The target is a redoxin domain-containing protein from unclassified Methanomassiliicoccales, possibly a single domain of it.

Target sequence: MAEKVYGLNVGDKAPDFELPKEDNEPVRLSSFIGKRPVILAFYPSDFGMMCTVEIKGLKEYYPQLKDICTLLPISTNTTYSHGNWIIALDLPFSLLSDRDGKVSRMYDVMPDPNDIAYGYLEGGRSYRCVFILDLKGVIRYKWAPEDPSLEPDYDELVRVCTELMKER

Starting binder sequence: DEEEEEIEFLSDLIFGFQEFEIFYPPKSPEDKAIRKAMKELAPEIKKAKEEGDYEKGIKLFRPYYRLLLELLR

Backbone model:
Amino acid sequence: MAEKVYGLNVGDKAPDFELPKEDNEPVRLSSFIGKRPVILAFYPSDFGMMCTVEIKGLKEYYPQLKDICTLLPISTNTTYSHGNWIIALDLPFSLLSDRDGKVSRMYDVMPDPNDIAYGYLEGGRSYRCVFILDLKGVIRYKWAPEDPSLEPDYDELVRVCTELMKER
Amino acid sequence: DEEEEEIEFLSDLIFGFQEFEIFYPPKSPEDKAIRKAMKELAPEIKKAKEEGDYEKGIKLFRPYYRLLLELLR
Repeated sequence: MAEKVYGLNVGDKAPDFELPKEDNEPVRLSSFIGKRPVILAFYPSDFGMMCTVEIKGLKEYYPQLKDICTLLPISTNTTYSHGNWIIALDLPFSLLSDRDGKVSRMYDVMPDPNDIAYGYLEGGRSYRCVFILDLKGVIRYKWAPEDPSLEPDYDELVRVCTELMKER
Repeated sequence: DEEEEEIEFLSDLIFGFQEFEIFYPPKSPEDKAIRKAMKELAPEIKKAKEEGDYEKGIKLFRPYYRLLLELLR
């Protein structure tokens, strides 16, 4: 069984945070707790090739996700970068800016400086990691690939959120 | 302020392209040609950033990302 070397674990309480979305309006995680499951999708960088692949996958599945969860993709890019990426890809959801990396560190998704596979040492970029929080703010699903070229299983994200919605 | 945000934008783009090349070998001769064109643009964008020539950097960014989207079609 492969052990994940980064990211909080299933069973952990998700730390609360407040981050700006692309128009600089604040978004607080705890405002969604108790309403729907929450997908936190940390990704390394706007406009990155694999990040583009992943975010387009989330866009494709968003019609299935939008009514059963809150989707919060997070990166250390500026809100300006996020705004441009949303326009370029016509994204139907917001992107959260963790510019100082504080939230990414709280979730243990900041790379070890020696992890050359990610190449993030100079940019302060996070690992690729997906968490799904239940209605009590507890992590119930974690996808944290050691290979940064992988995509999450989008059908599984839909299935997990659907199951957690039944726990209302 | 707007120019500083554009510099951060260009930095993010170059970083993401480097990540892609590490993990995704080309799938076809067409993909190789697209990647070659992107590789030729990336250092010019980086040079424009280093020289503070934000107008040139942004002008080069547009065809760069168009090529990326073509690669991901």

All structures and binding outcomes described here are computed predictions, not measurements.

The first mutant puts tryptophan in place of Glu8, in the binder's first helix. The starting design, which serves as the parent, has no reliable placement on the target, so no contacts can be assigned to Glu8. Compared with the parent, the mutant shows a predicted loss of affinity. Its placement is also uncertain, leaving no structural explanation.

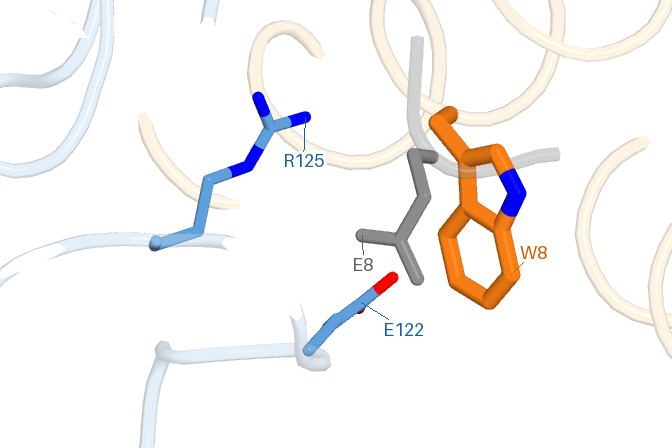
Tryptophan in place of Glu8 near target Glu122 and Arg125, with the parent overlaid on the mutant's pose, the old side chain gray, the new one orange and target residues blue. These views use one predicted model apiece and draw its polar contacts as dashes; the text follows the consensus of the predictions, so the two can differ.

Next comes tryptophan in place of Gly16, further along the same helix and likewise without known contacts. Predicted binding after this substitution: reduced. The largest side chain may be hard to fit where there was none, but the complex is too poorly defined to show a clash.

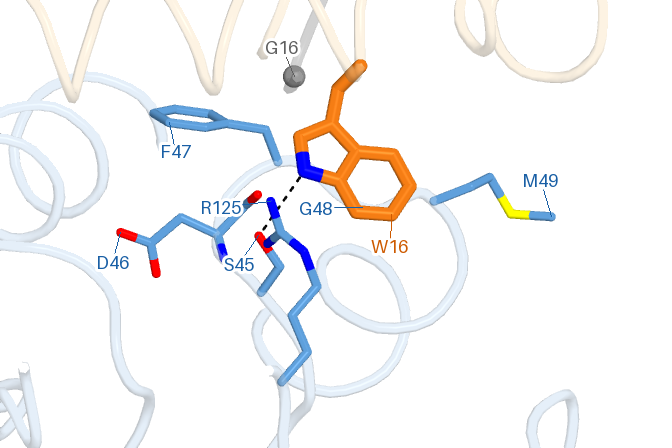
Tryptophan in place of Gly16, with the parent overlaid on the mutant's pose, beside target Ser45 through Met49 and Arg125.

Asparagine in place of Glu2 removes a charge from the binder's acidic N-terminus, where no partner is established. My read of the prediction is a loss in affinity. The binder remains unsettled on the target, and the cause is unclear.

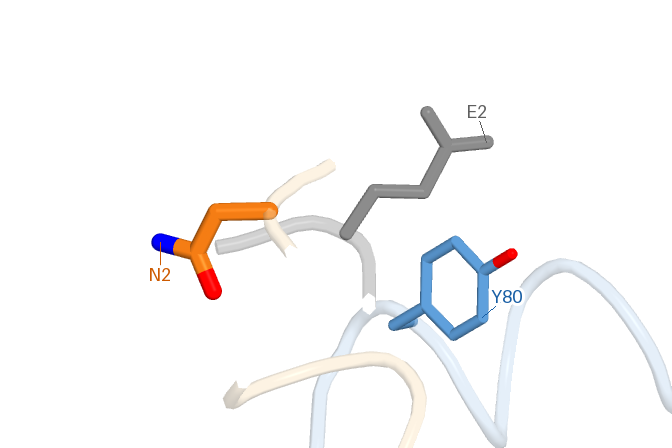
Asparagine in place of Glu2, shown with target Tyr80.

Glutamine in place of Leu72 makes the end of the binder's third helix more polar, at another position with no assignable contacts. This mutant is predicted to bind less well than the parent. Losing a hydrophobic side chain could matter, though there is no dependable pose to check that against.

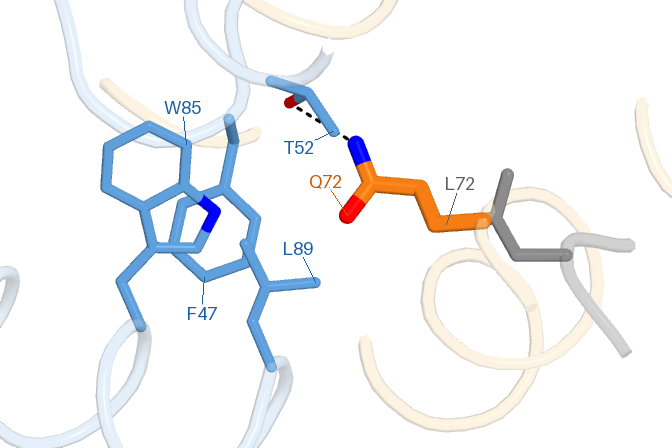
Glutamine in place of Leu72, with the parent overlaid on the mutant's pose, near target Phe47, Thr52, Trp85 and Leu89.

Alanine in place of Leu71 shortens the neighboring side chain, whose contacts are equally unknown. Modelled binding: weaker. The mutant's placement stays uncertain, so any effect on the interface cannot be separated from one on the binder's own packing.

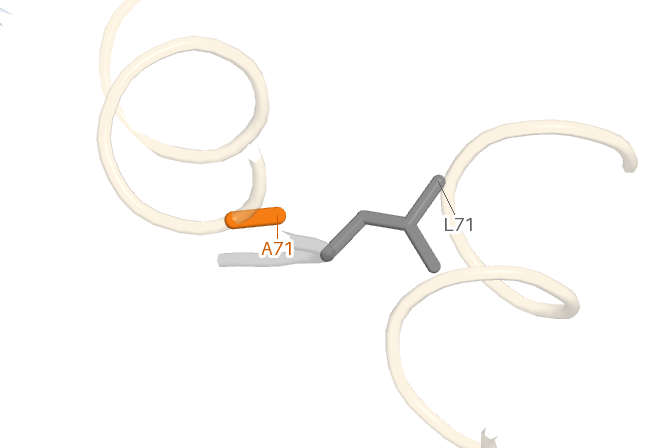
Alanine in place of Leu71, with the parent overlaid on the mutant's pose and no target residue close enough to draw.

Glutamate in place of Tyr24 exchanges an aromatic ring for a negative charge in a binder loop with no established partner. I read the computed result as a drop in affinity. No credible interface emerges to explain it.

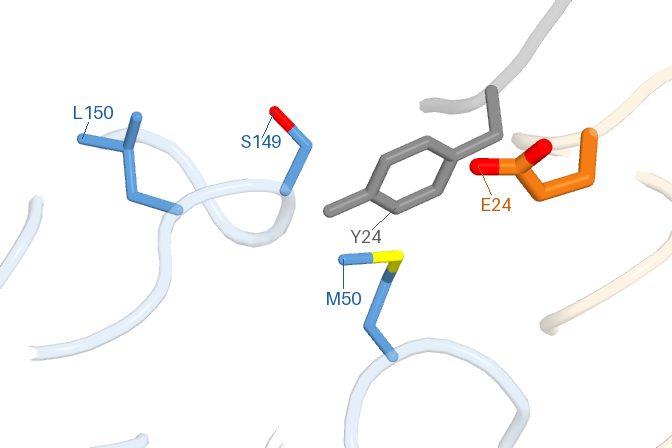
Glutamate in place of Tyr24, shown with target Met50, Ser149 and Leu150.

Tryptophan in place of Leu69 enlarges a hydrophobic residue in the third helix, again without known contacts. Against the parent, the mutant shows lower predicted affinity. The extra bulk does not settle the binder on the target, and the parent stays as it is.

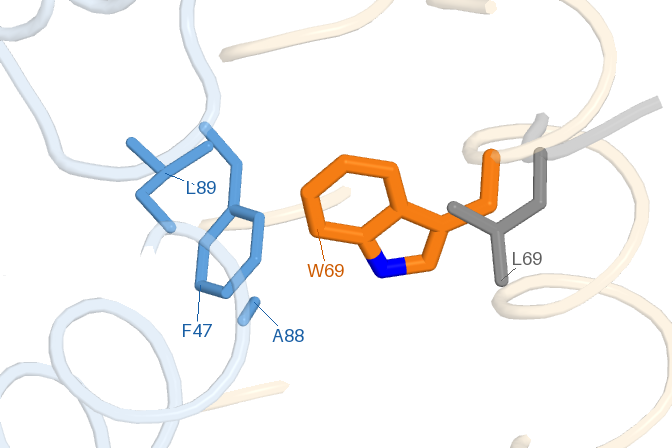
Tryptophan in place of Leu69, with the parent overlaid on the mutant's pose, near target Phe47, Ala88 and Leu89.

Glycine in place of Leu13 strips a side chain with no assigned partner from the first helix. Predicted binding: about the same, and the substitution is not kept. Since neither design docks convincingly, this is weak evidence that the leucine is dispensable.

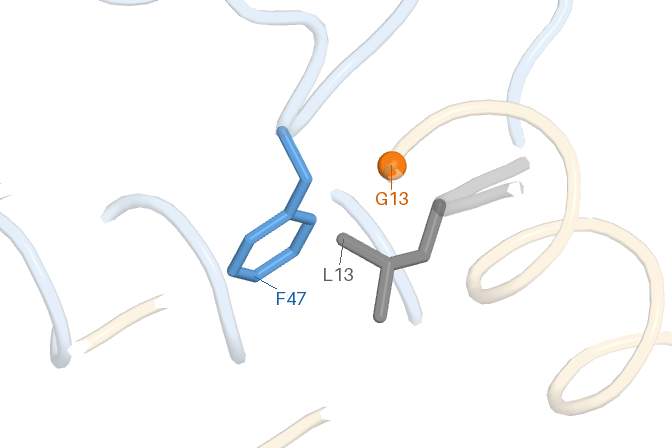
Glycine in place of Leu13, shown with target Phe47.

Lysine in place of Glu6 reverses a charge within the binder's opening run of acidic residues, where contacts are still undefined. The prediction reads as a gain in affinity, and this mutant becomes the parent. The binder now has a credible pose, with Lys6 resting against target Tyr80. A lysine's long methylene chain can lie along an aromatic ring. The positive charge may also ease repulsion among the nearby glutamates and steady the helix.

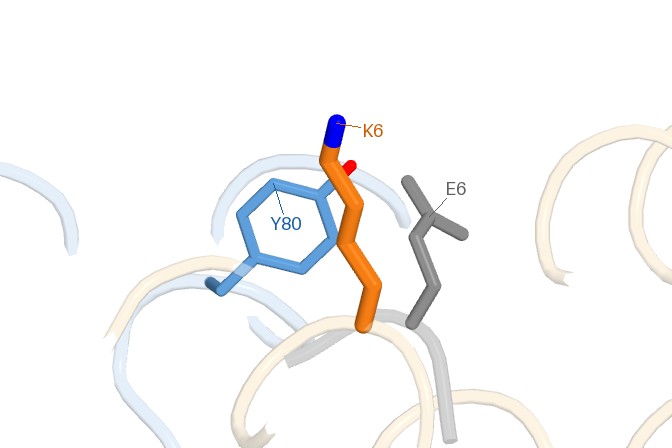
Lysine in place of Glu6, shown with target Tyr80.

The next mutant has arginine in place of Gln18, a first-helix residue that only grazes target Glu122. Compared with the parent, it shows a predicted gain in affinity and is carried forward. Arg18 forms a salt bridge with Glu122 and packs against target Tyr120, while binder Phe15 loses its packing on target Pro44. Arginine probably suits this spot because it has both the length to lie against the tyrosine and the charge to pair with the glutamate.

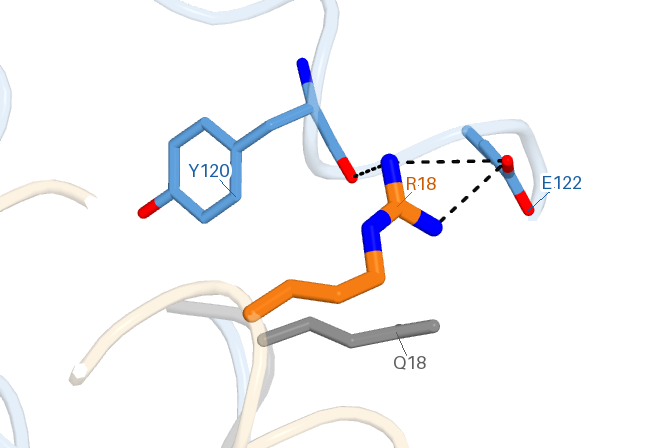
Arginine in place of Gln18, shown with target Tyr120 and Glu122.

Leucine in place of Phe61 changes a third-helix residue that packs against target Phe47. Predicted binding: sharply reduced. The binder no longer has a reliable placement, and the parent keeps its phenylalanine. Leucine is hydrophobic too, so the likely requirement is the reach and flat face of a ring, whether for meeting Phe47 or for supporting the binder's helices around it.

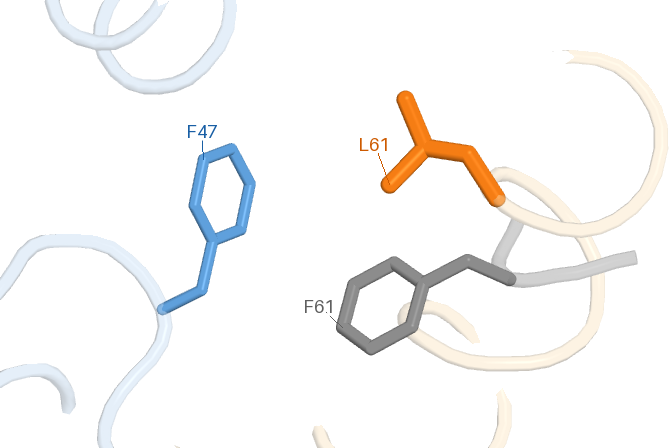
Leucine in place of Phe61, shown with target Phe47.

Arginine in place of Lys6 keeps the positive charge at a position that, in the current parent, just brushes target Tyr80. My read of the prediction is no real difference in affinity, and lysine stays. Arg6 makes similarly slight contact with the tyrosine. That both basic residues serve suggests the earlier benefit owes more to replacing the negative charge than to a precise fit on Tyr80.

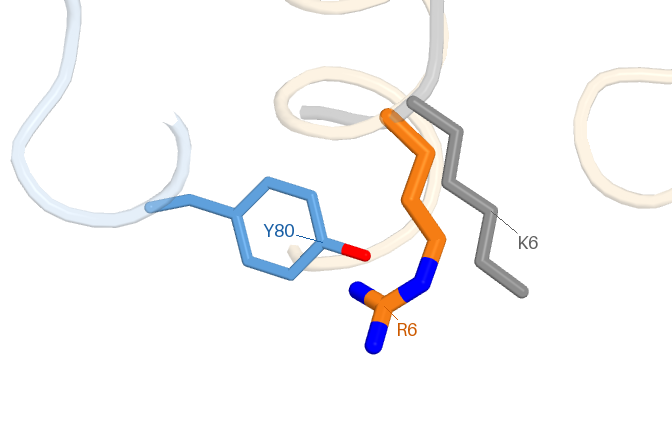
Arginine in place of Lys6, shown with target Tyr80.

Leucine in place of Phe23 alters the end of the first helix, where the ring lies against target Met49, Met50, Tyr120, Pro148 and Ser149. The mutant shows a predicted loss of affinity and is set aside. Leu23 retains only Met50. Elsewhere on the binder, Arg18 stops packing on target Tyr120 and Glu19 loses its hydrogen bond to it. The ring seems to fill a broad, largely hydrophobic hollow and thereby position its neighbors.

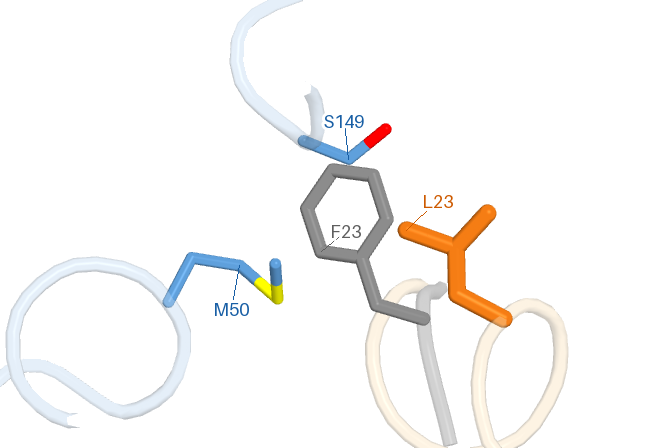
Leucine in place of Phe23, with the parent overlaid on the mutant's pose, near target Met50 and Ser149.

Serine in place of Gly16 adds a small polar side chain where the parent makes no consistent contact. Predicted binding: improved, making this mutant the parent. Ser16 lightly touches target Phe47 and Gly48, too little to explain the gain with certainty. Serine may firm up the helix relative to glycine while still fitting close to the target's loop. Limited room would also account for tryptophan's earlier result, although that came from a parent with no defined pose.

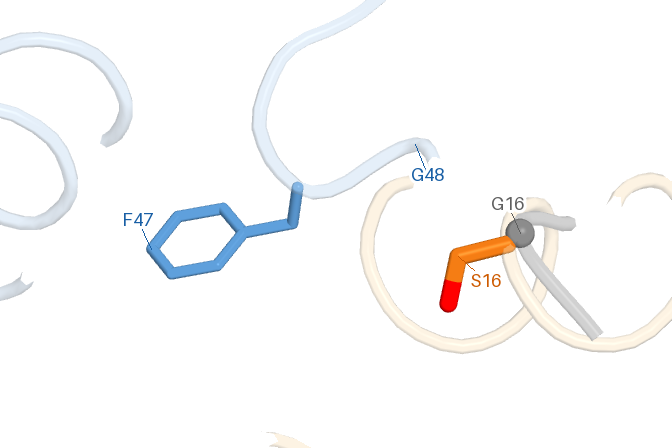
Serine in place of Gly16, shown with target Phe47 and Gly48.

Alanine in place of Tyr65 removes a third-helix side chain that packs against target Phe47, Trp85 and Leu89 and hydrogen bonds to Thr52 and Trp85. I read this as a large loss in predicted affinity, and the tyrosine stays. The mutant has no dependable pose. Tyr65 looks like an anchor, but alanine removes ring and hydroxyl together, so this comparison cannot separate their roles.

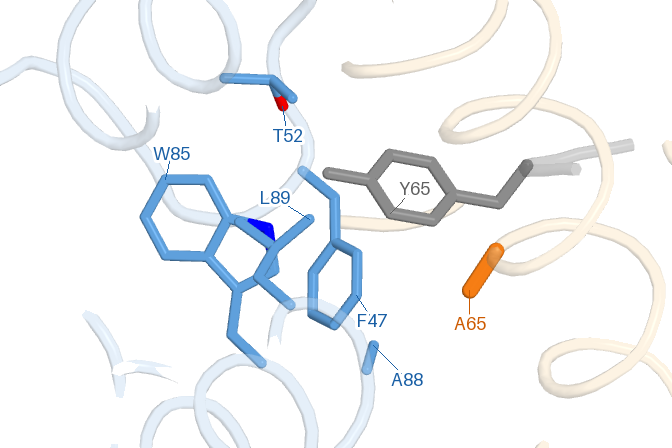
Alanine in place of Tyr65, shown with target Phe47, Thr52, Trp85, Ala88 and Leu89.

Glutamine in place of Leu69 puts an amide where the parent packs against target Leu89. Relative to the parent, predicted affinity falls, and the substitution is dropped. Gln69 still lies against Leu89, and binder Tyr65 gains packing on target Ala88, so lost contacts are not the explanation. A polar group is probably a poorer partner for leucine. Tryptophan's earlier result hints that size matters here as well.

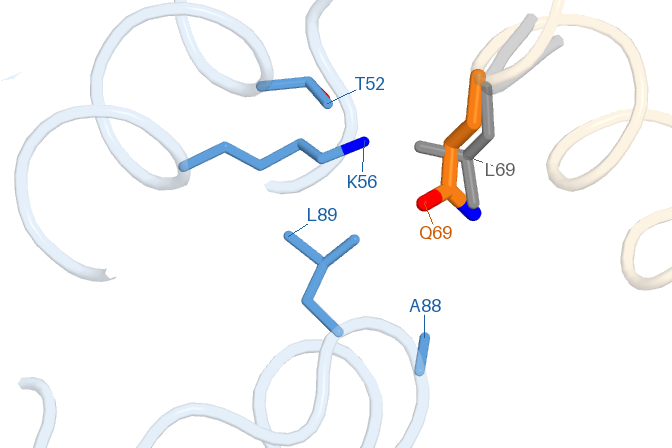
Glutamine in place of Leu69, shown with target Thr52, Lys56, Ala88 and Leu89.

Phenylalanine in place of Tyr65 keeps the ring that meets target Phe47, Trp85 and Leu89 and removes only the hydroxyl that bonds to Thr52 and Trp85. Predicted binding: greatly reduced, so the parent is retained. Phe65 packs on Phe47, Ala88 and Leu89, but the hydrogen bonds and the Trp85 packing are gone.

The first helix changes contacts too. Binder Glu19 trades its hydrogen bond to target Tyr120 for one to the Met50 backbone, and binder Phe20 takes over from Phe23 against target Met49. Together with the alanine mutant, this suggests that the hydroxyl fixes the ring in position and helps align the wider interface.

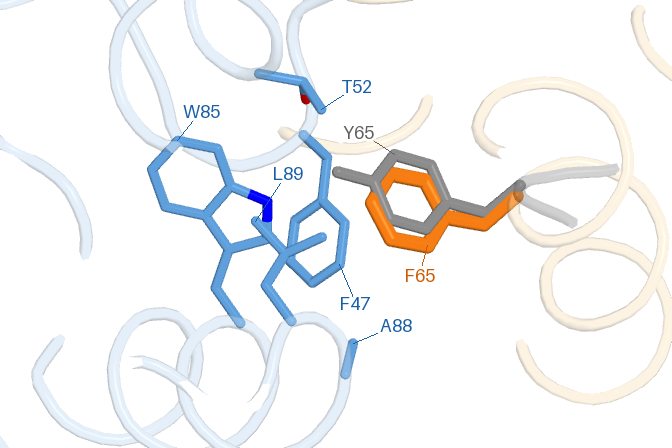
Phenylalanine in place of Tyr65, shown with target Phe47, Thr52, Trp85, Ala88 and Leu89.

Asparagine in place of Asp12 neutralizes a first-helix residue that hydrogen bonds to target Asn77 and forms a salt bridge with Arg125. My read of the prediction is a gain in affinity, and the substitution is kept. Asn12 gives up the salt bridge but hydrogen bonds to target Ser45, Asn77 and Ser81. Binder Glu8 now packs on and hydrogen bonds to Asn77, and also bonds to the Thr78 backbone.

Some packing is lost: binder Phe9 on target Ser81, Leu13 on Phe47, and Glu19 on Gly48. An amide can both donate and accept hydrogen bonds and is less costly to bury than a carboxylate, which probably suits this polar pocket well enough to outweigh those losses.

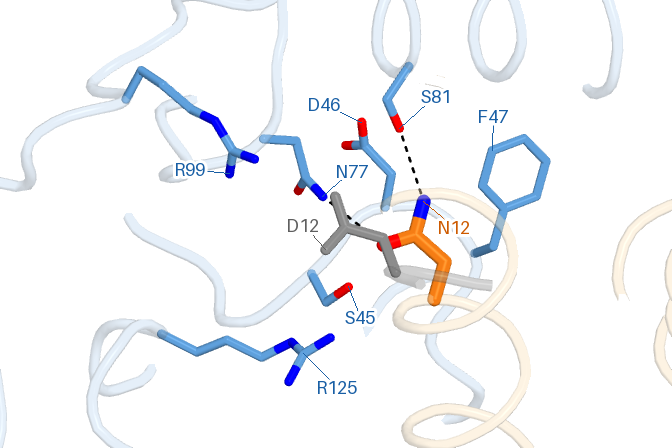
Asparagine in place of Asp12, shown with target Ser45, Asp46, Phe47, Asn77, Ser81, Arg99 and Arg125.

This last mutant is the best design overall, carrying Lys6, Asn12, Ser16 and Arg18. Its modelled interface is well defined, and its predicted binding is far better than that of the starting design.

Final binder sequence: DEEEEKIEFLSNLIFSFREFEIFYPPKSPEDKAIRKAMKELAPEIKKAKEEGDYEKGIKLFRPYYRLLLELLR

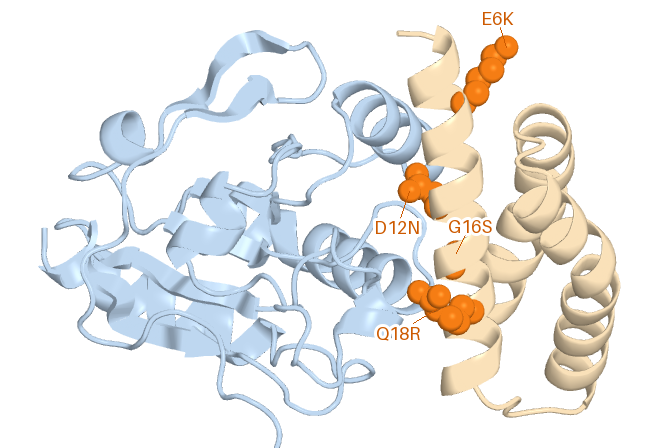
The whole final complex, with the target pale blue, the binder pale orange and the side chains that differ from the start as orange spheres.

The predictions favor a binder that surrounds the target's loop at Phe47 and Gly48, and the methionines that follow, with its first and third helices. Aromatic residues provide the anchors. Binder position 65 calls for tyrosine, with its ring on target Phe47 and its hydroxyl bonded to Thr52 and Trp85. Position 61 favors phenylalanine against Phe47, as does position 23 against Met49, Tyr120, Pro148 and Ser149. Beside these, leucine at 69 suits target Leu89. In the final model, binder Leu68 also covers target Met49, and Leu72 covers Thr52 and Val53.

Along the first helix, the predictions favor a neutral amide at 12 for target Ser45, Asn77 and Ser81, and arginine at 18 for Tyr120 and Glu122. Position 16 favors a small residue such as serine, which in the final model hydrogen bonds to the Phe47 backbone and packs on Gly48. Lysine or arginine serves at 6, although Lys6 is not among the final interface contacts. Binder Glu8 is worth keeping for its bonds to target Asn77 and Thr78.

Other first-helix contacts are supported by the final model alone. Binder Glu5 and Phe9 lie against target Tyr80, with Phe9 also reaching Phe47 and Asn84. Ser11 hydrogen bonds to target Arg125, and Phe15 spans Pro44, Ser45, Gly48, Tyr120 and Arg125. Glu19 bonds to target Tyr120 and the backbone of Met49 and Met50, and forms a salt bridge with Arg128.

The predictions argue most strongly against losing the hydroxyl at 65 or the ring at 61. They also disfavor leucine at 23, glutamine at 69, and acidic residues at 6 and 12. Tryptophan at 8, 16 or 69, asparagine at 2, glutamate at 24, alanine at 71 and glutamine at 72 are weaker cautions, since each was assessed only on a binder with no settled pose.